The binder covers a patch of helices and loops on an anti-sigma factor antagonist from Nonomuraea. The target's helices offer a tryptophan, aliphatic side chains, two serines and an arginine, while its loops place a methionine and a phenylalanine among acidic residues.

Target sequence: MARLVIDMERHGDVDVVRLTGELDMSSKHLLTTALAGPLAAERPRIVLDMAGLRFCDSSGLWQLIDSQRRAESRGGGLRLAGVRGVLARLLTITQLVDQFPPYGSLEDACHWSSLR

Starting design, a helical minibinder of 94 residues: NREEVIEFVKEEIENLERQADLLEEFKGKISKEEFKEHAKNMLLLIKLISKAYKKLAKEYKEEDPEFSKQIIELLKEIARIGERVRELLEEASQ

All structures and changes in binding here come from computation, not experiment. Each design adds swaps to the working design, the best so far. Target residues are labelled as such; all others belong to the binder.

## Design 1: L45I

L45, in helix 2, rests against target S58. With isoleucine there, the design is predicted to bind worse. No reliable placement on the target emerges, perhaps because branching near the backbone fits poorly here. Leucine stays.

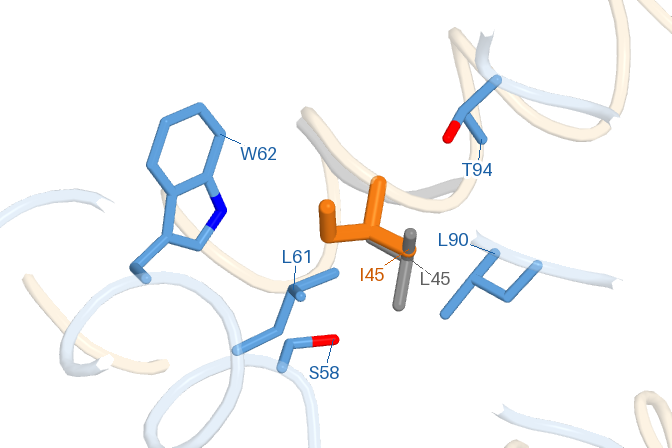
L45I near target S58, L61, W62, L90 and T94, with the old side chain gray, the new one orange and target residues blue. Here and below, any dashes link polar atoms that lie close in one sampled model; the text counts only contacts that most of the models share.

## Design 2: V5R

V5, in helix 1, only grazes target R89. Swapping in arginine leaves the score essentially level. R5 finds no lasting contact, suggesting a peripheral position, and is not kept.

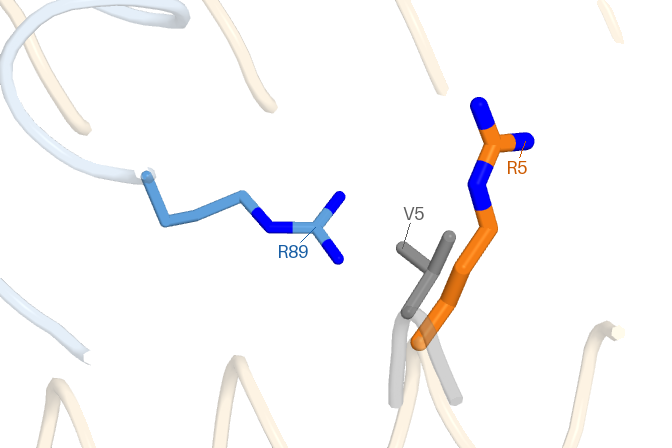
V5R beside target R89.

## Design 3: Q19Y/L45F

Q19, in helix 1, lies against target D57 and hydrogen-bonds to the backbone and side chain of target S58, which L45 also touches. Making both aromatic is computed to be highly unfavorable. The binding geometry becomes uncertain; the rings may crowd this spot, though neither can be blamed alone. Both are dropped.

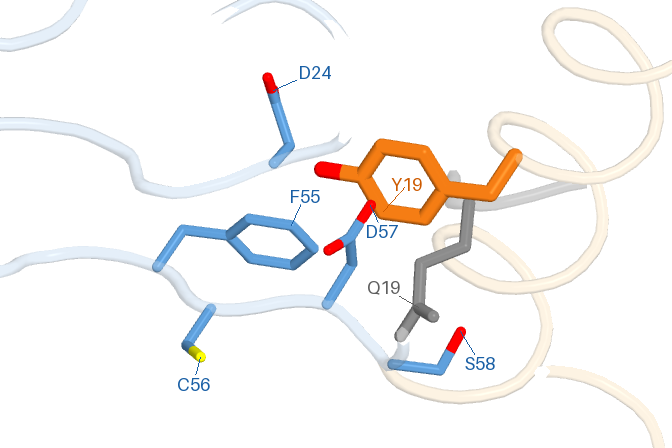
Q19Y among target D24, F55, C56, D57 and S58.

## Design 4: L23M/H38L

L23 in helix 1 and H38 in helix 2 both contact target M25, and H38 hydrogen-bonds to target S59. The double swap is inferior by the score and is discarded. The complex cannot be modelled with confidence. Leucine's inability to form that hydrogen bond is one possible cause.

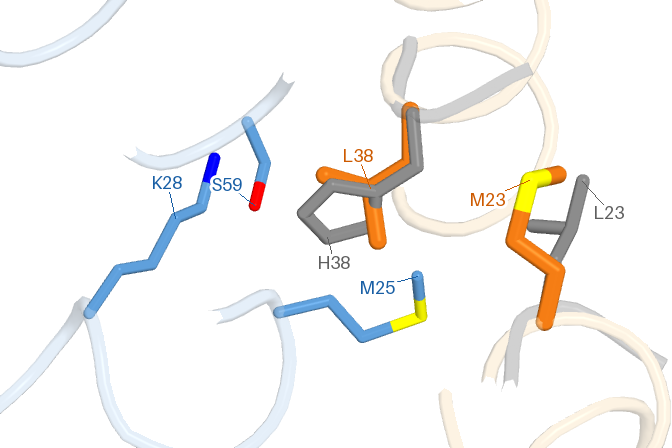
L23M/H38L with target M25, K28 and S59.

## Design 5: H38L

Here leucine alone replaces the histidine that meets target M25 and S59. The design is expected to be a much weaker binder, so H38 stays. Again no dependable arrangement appears, suggesting that hydrophobic bulk cannot replace histidine's polar ring. L23M may have softened the loss in design 4.

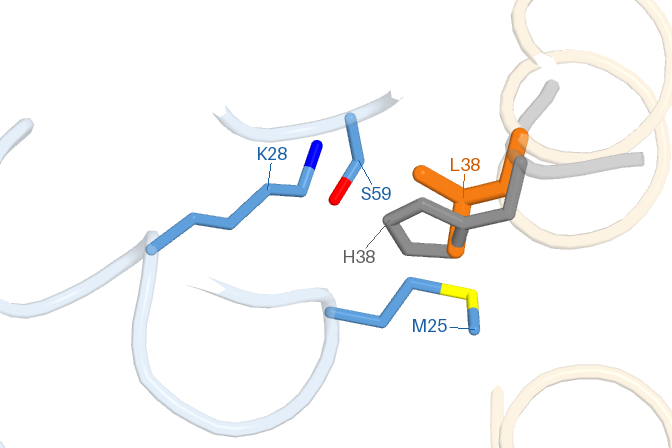
H38L with target M25, K28 and S59.

## Design 6: F26Y

F26, in helix 1, covers target loop residues M25 and S26. With tyrosine the modelled interface improves, and F26Y enters the working design. The ring keeps the same partners. Its hydroxyl may suit a partly exposed site, but no new contact explains the gain.

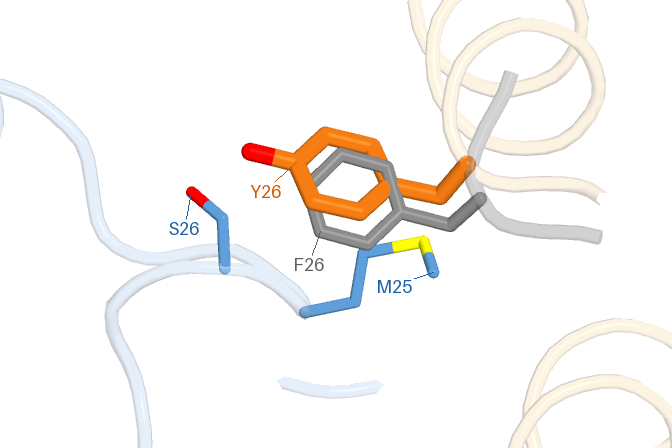
F26Y against target M25 and S26.

## Design 7: L22Q

L22, in helix 1, now sits lightly against target D24 and M25. Glutamine is predicted to bind about equally well and is not adopted. It brushes the same residues plus target D57, contacts probably too light for polarity to matter much.

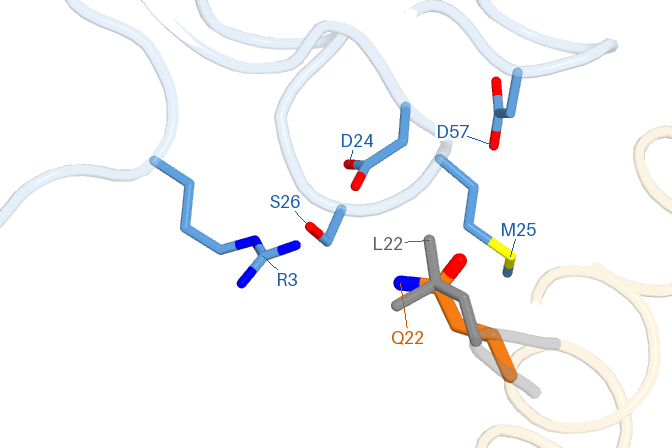
L22Q near target R3, D24, M25, S26 and D57.

## Design 8: E11L

E11, in helix 1, leans on target V86. The swap to leucine is computed to be neutral. L11 preserves the contact, apparently gaining nothing from being more hydrophobic, and glutamate remains.

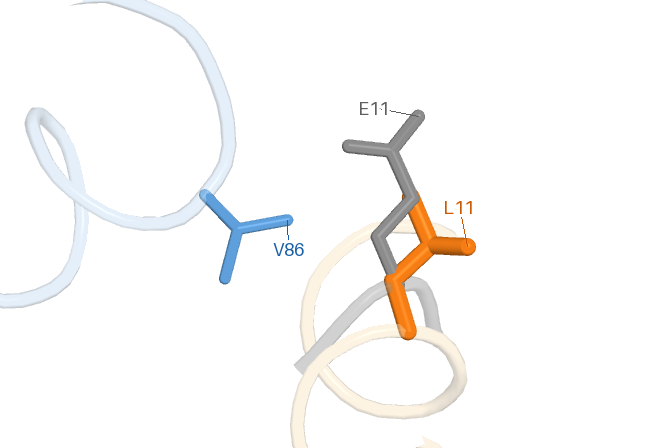
E11L beside target V86.

## Design 9: R2K

R2, at the start of helix 1, has no stable partner on the target. Lysine scores much the same and is not retained. It also makes no steady contact, and a backbone hydrogen bond from M42 to target S58 disappears without evident cost.

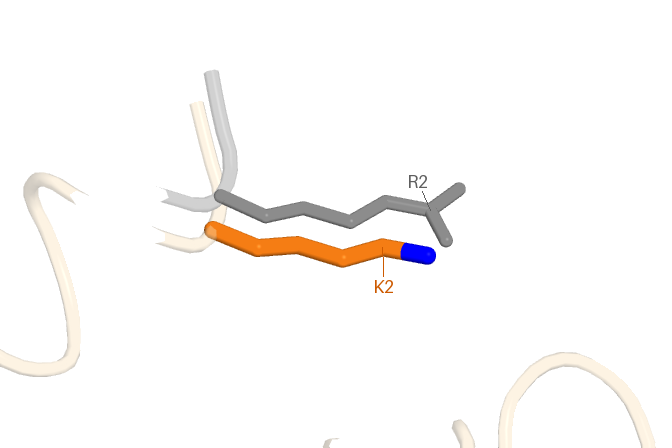
R2K, with no target residue near enough to draw.

## Design 10: Q19E/M42L

Q19 contacts target D57 and hydrogen-bonds to target S58, as does the backbone of M42 in helix 2. With glutamate and leucine in their places, the design is predicted to bind far better, and both swaps join the working design.

E19 keeps the hydrogen bonds to target S58 and also packs against it. L42 only skims that serine, and I49 loses contact with target L90. A carboxylate may accept hydrogen bonds from the serine's backbone and hydroxyl strongly enough to outweigh the nearby negative charge of target D57. However, the contributions of the two swaps cannot be separated.

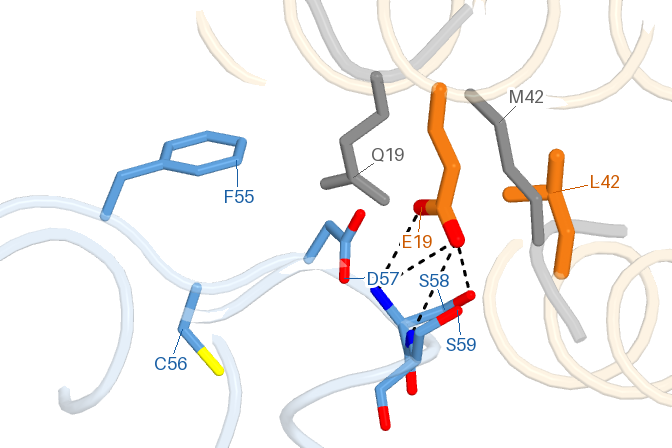
Q19E/M42L with target F55, C56, D57, S58 and S59.

## Design 11: N41S

N41, in helix 2, lies against target W62 and hydrogen-bonds to it through the binder's backbone. With serine, the modelled interface deteriorates sharply, and the swap is rejected. S41 keeps the bond but packs against target S58 instead. L42 gains a backbone bond to that serine and I49 returns to target L90, while E11 loses a salt bridge it has formed with target R89. The binder may be settling into a less favorable position.

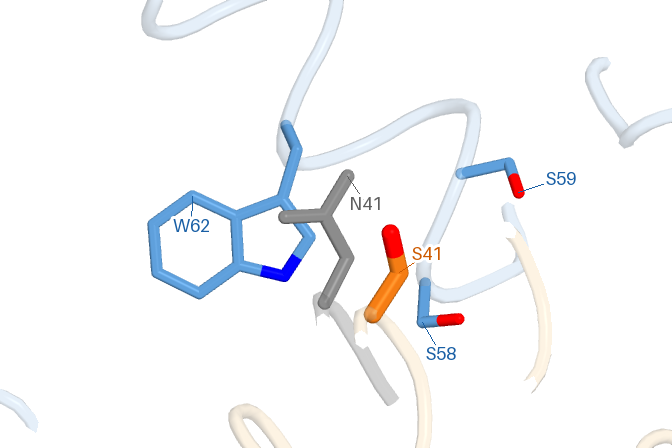
N41S near target S58, S59 and W62.

## Design 12: E11L

Leucine again replaces E11, which now pairs with target R89. This time the swap is computed to be unfavorable, and E11 stays. L11 scarcely reaches target V86, and L23 leaves target M25, although E12 and I49 gain contact with target L90 and the L42 backbone bonds to target S58. The lost salt bridge probably explains the contrast with design 8: a swap's cost depends on what the old residue is currently doing.

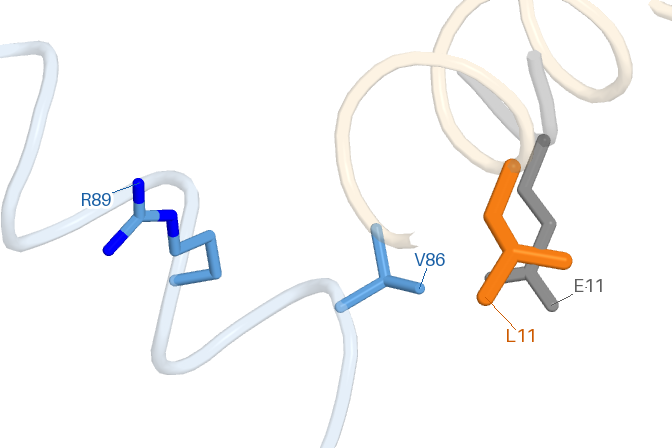
E11L with target V86 and R89.

## Design 13: N41G

Glycine removes the N41 side chain that rests on target W62. The result is superior by the score and becomes the working design. The backbone hydrogen bond to target W62 survives. Having no side chain may let the helix sit comfortably against the indole ring, but serine's poor result shows that shrinking the residue is not enough, and the contacts leave the difference unresolved.

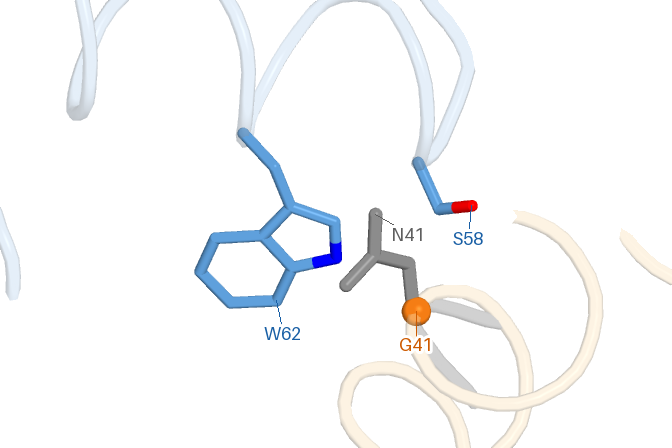
N41G beside target S58 and W62.

## Design 14: E11D/R18K

E11 pairs with target R89. R18, also in helix 1, forms salt bridges with target E22 and D24 and lies on target F55. The double swap is expected to give a weaker binder and is set aside. All these contacts vanish, K18 remains near the positive target R3, and L45 loses target L90. Both charges are conserved, so reach or geometry is the likelier problem.

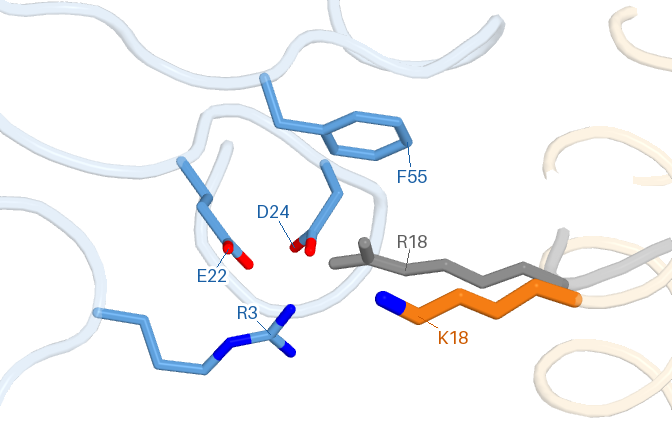
R18K among target R3, E22, D24 and F55.

## Design 15: L45V

L45 spans target S58 and L90. The valine design is predicted to bind far worse, so leucine stays. V45 reaches only the serine, and R18 loses target E22, D24 and F55. A new salt bridge from E12 to target R89 and contact between H38 and target K28 do not compensate. Together with L45I, this suggests that the site needs leucine's shape and tolerates beta branching poorly.

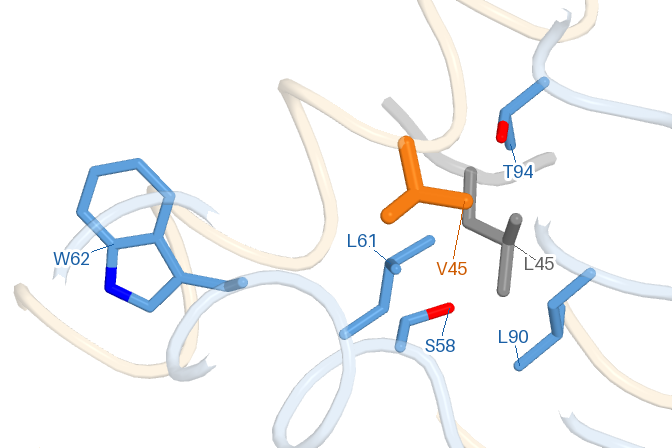
L45V near target S58, L61, W62, L90 and T94.

## Design 16: I49V

I49, in helix 2, meets target I93. Trimming it to valine makes no clear difference to the score. V49 holds the same contact, so the extra carbon seems dispensable, but the working design keeps isoleucine.

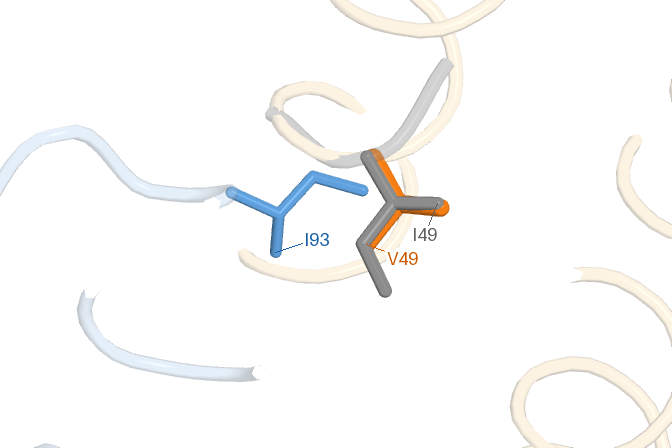
I49V against target I93.

## Design 17: F8E

F8, in helix 1, lies along target R89. With glutamate, predicted binding is about unchanged. E8 still touches the arginine but forms no salt bridge, which may be why the opposite charge brings no benefit. F8 stays.

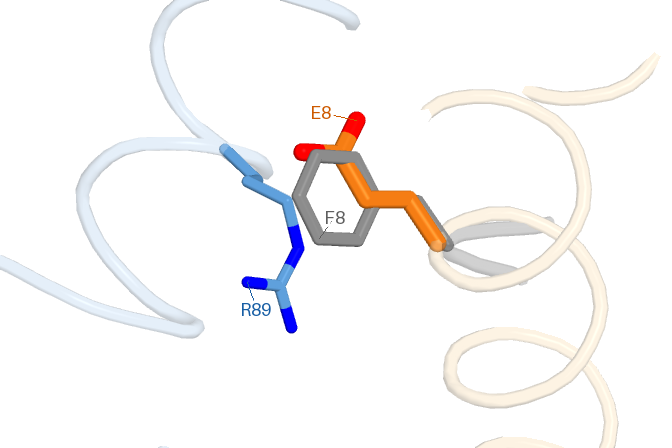
F8E beside target R89.

## Design 18: F8E/R86K

The swap of F8, next to target R89, is repeated along with lysine for R86, a helix 3 residue with no persistent target contact. The pair is computed to be neutral and is not carried forward. E8 again rests on target R89 and K86 finds no steady partner, suggesting that both positions are tolerant.

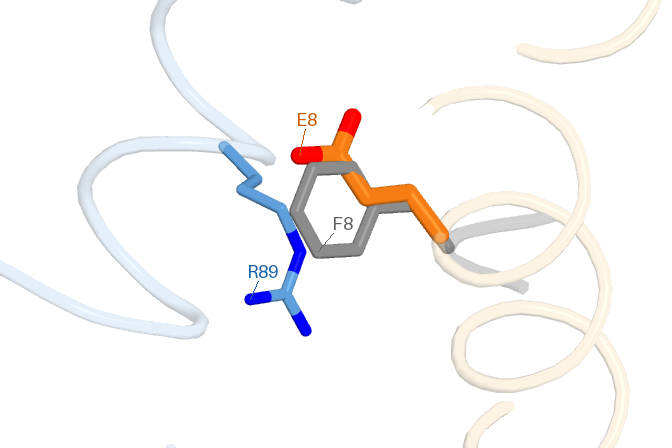
F8E with target R89.

## Design 19: R18K

Lysine alone replaces R18, the partner of target E22, D24 and F55. The design is expected to bind about as well, and the working design is unchanged. K18 has no lasting target contact, so those salt bridges apparently add little overall, perhaps offset by repulsion from target R3. This points to E11D, alone or in combination, as the liability in design 14.

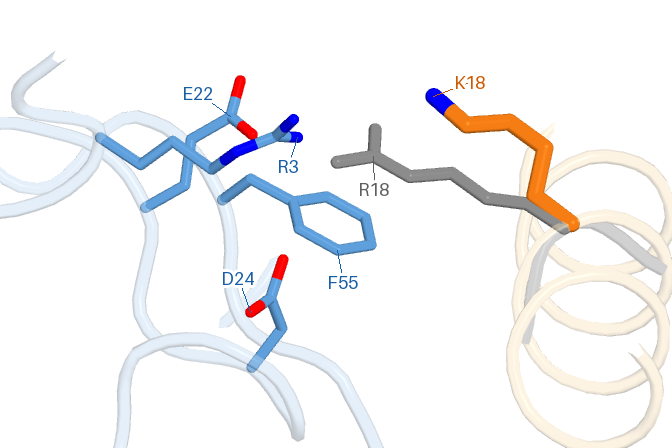
R18K near target R3, E22, D24 and F55.

## The resulting binder

The best overall is design 13, carrying Q19E/F26Y/N41G/M42L. It is predicted to bind far better than the start, with a confidently modelled interface.

Final sequence: NREEVIEFVKEEIENLEREADLLEEYKGKISKEEFKEHAKGLLLLIKLISKAYKKLAKEYKEEDPEFSKQIIELLKEIARIGERVRELLEEASQ

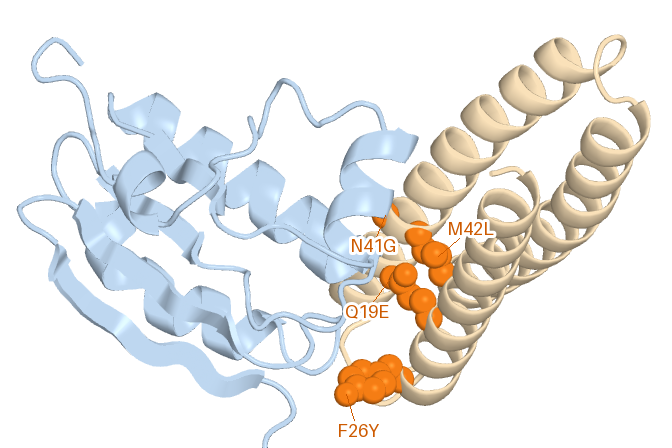
The final complex, with the target pale blue, the binder pale orange and the side chains that differ from the start as orange spheres.

## What this target wants

The predictions favor a close fit around target S58, S59 and W62: histidine at 38 for its hydrogen bond, glycine at 41, leucine at 45, and hydrogen-bonding glutamate at 19 with leucine at 42, tested only as a pair. They also favor tyrosine at 26 over target M25 and S26, and glutamate at 11, long enough to reach target R89. L44, L48, A52 and Y53 cover target W62, I93 and T94, and N15 meets target F55, though none of these is varied.

Positions 2, 5, 8, 18, 22, 49 and 86 tolerate the swaps tried without gaining from them. The predictions argue against beta-branched residues at 45, leucine at 38, serine at 41, aromatic rings at 19 and 45 together, and giving up the salt bridge from E11 once it forms.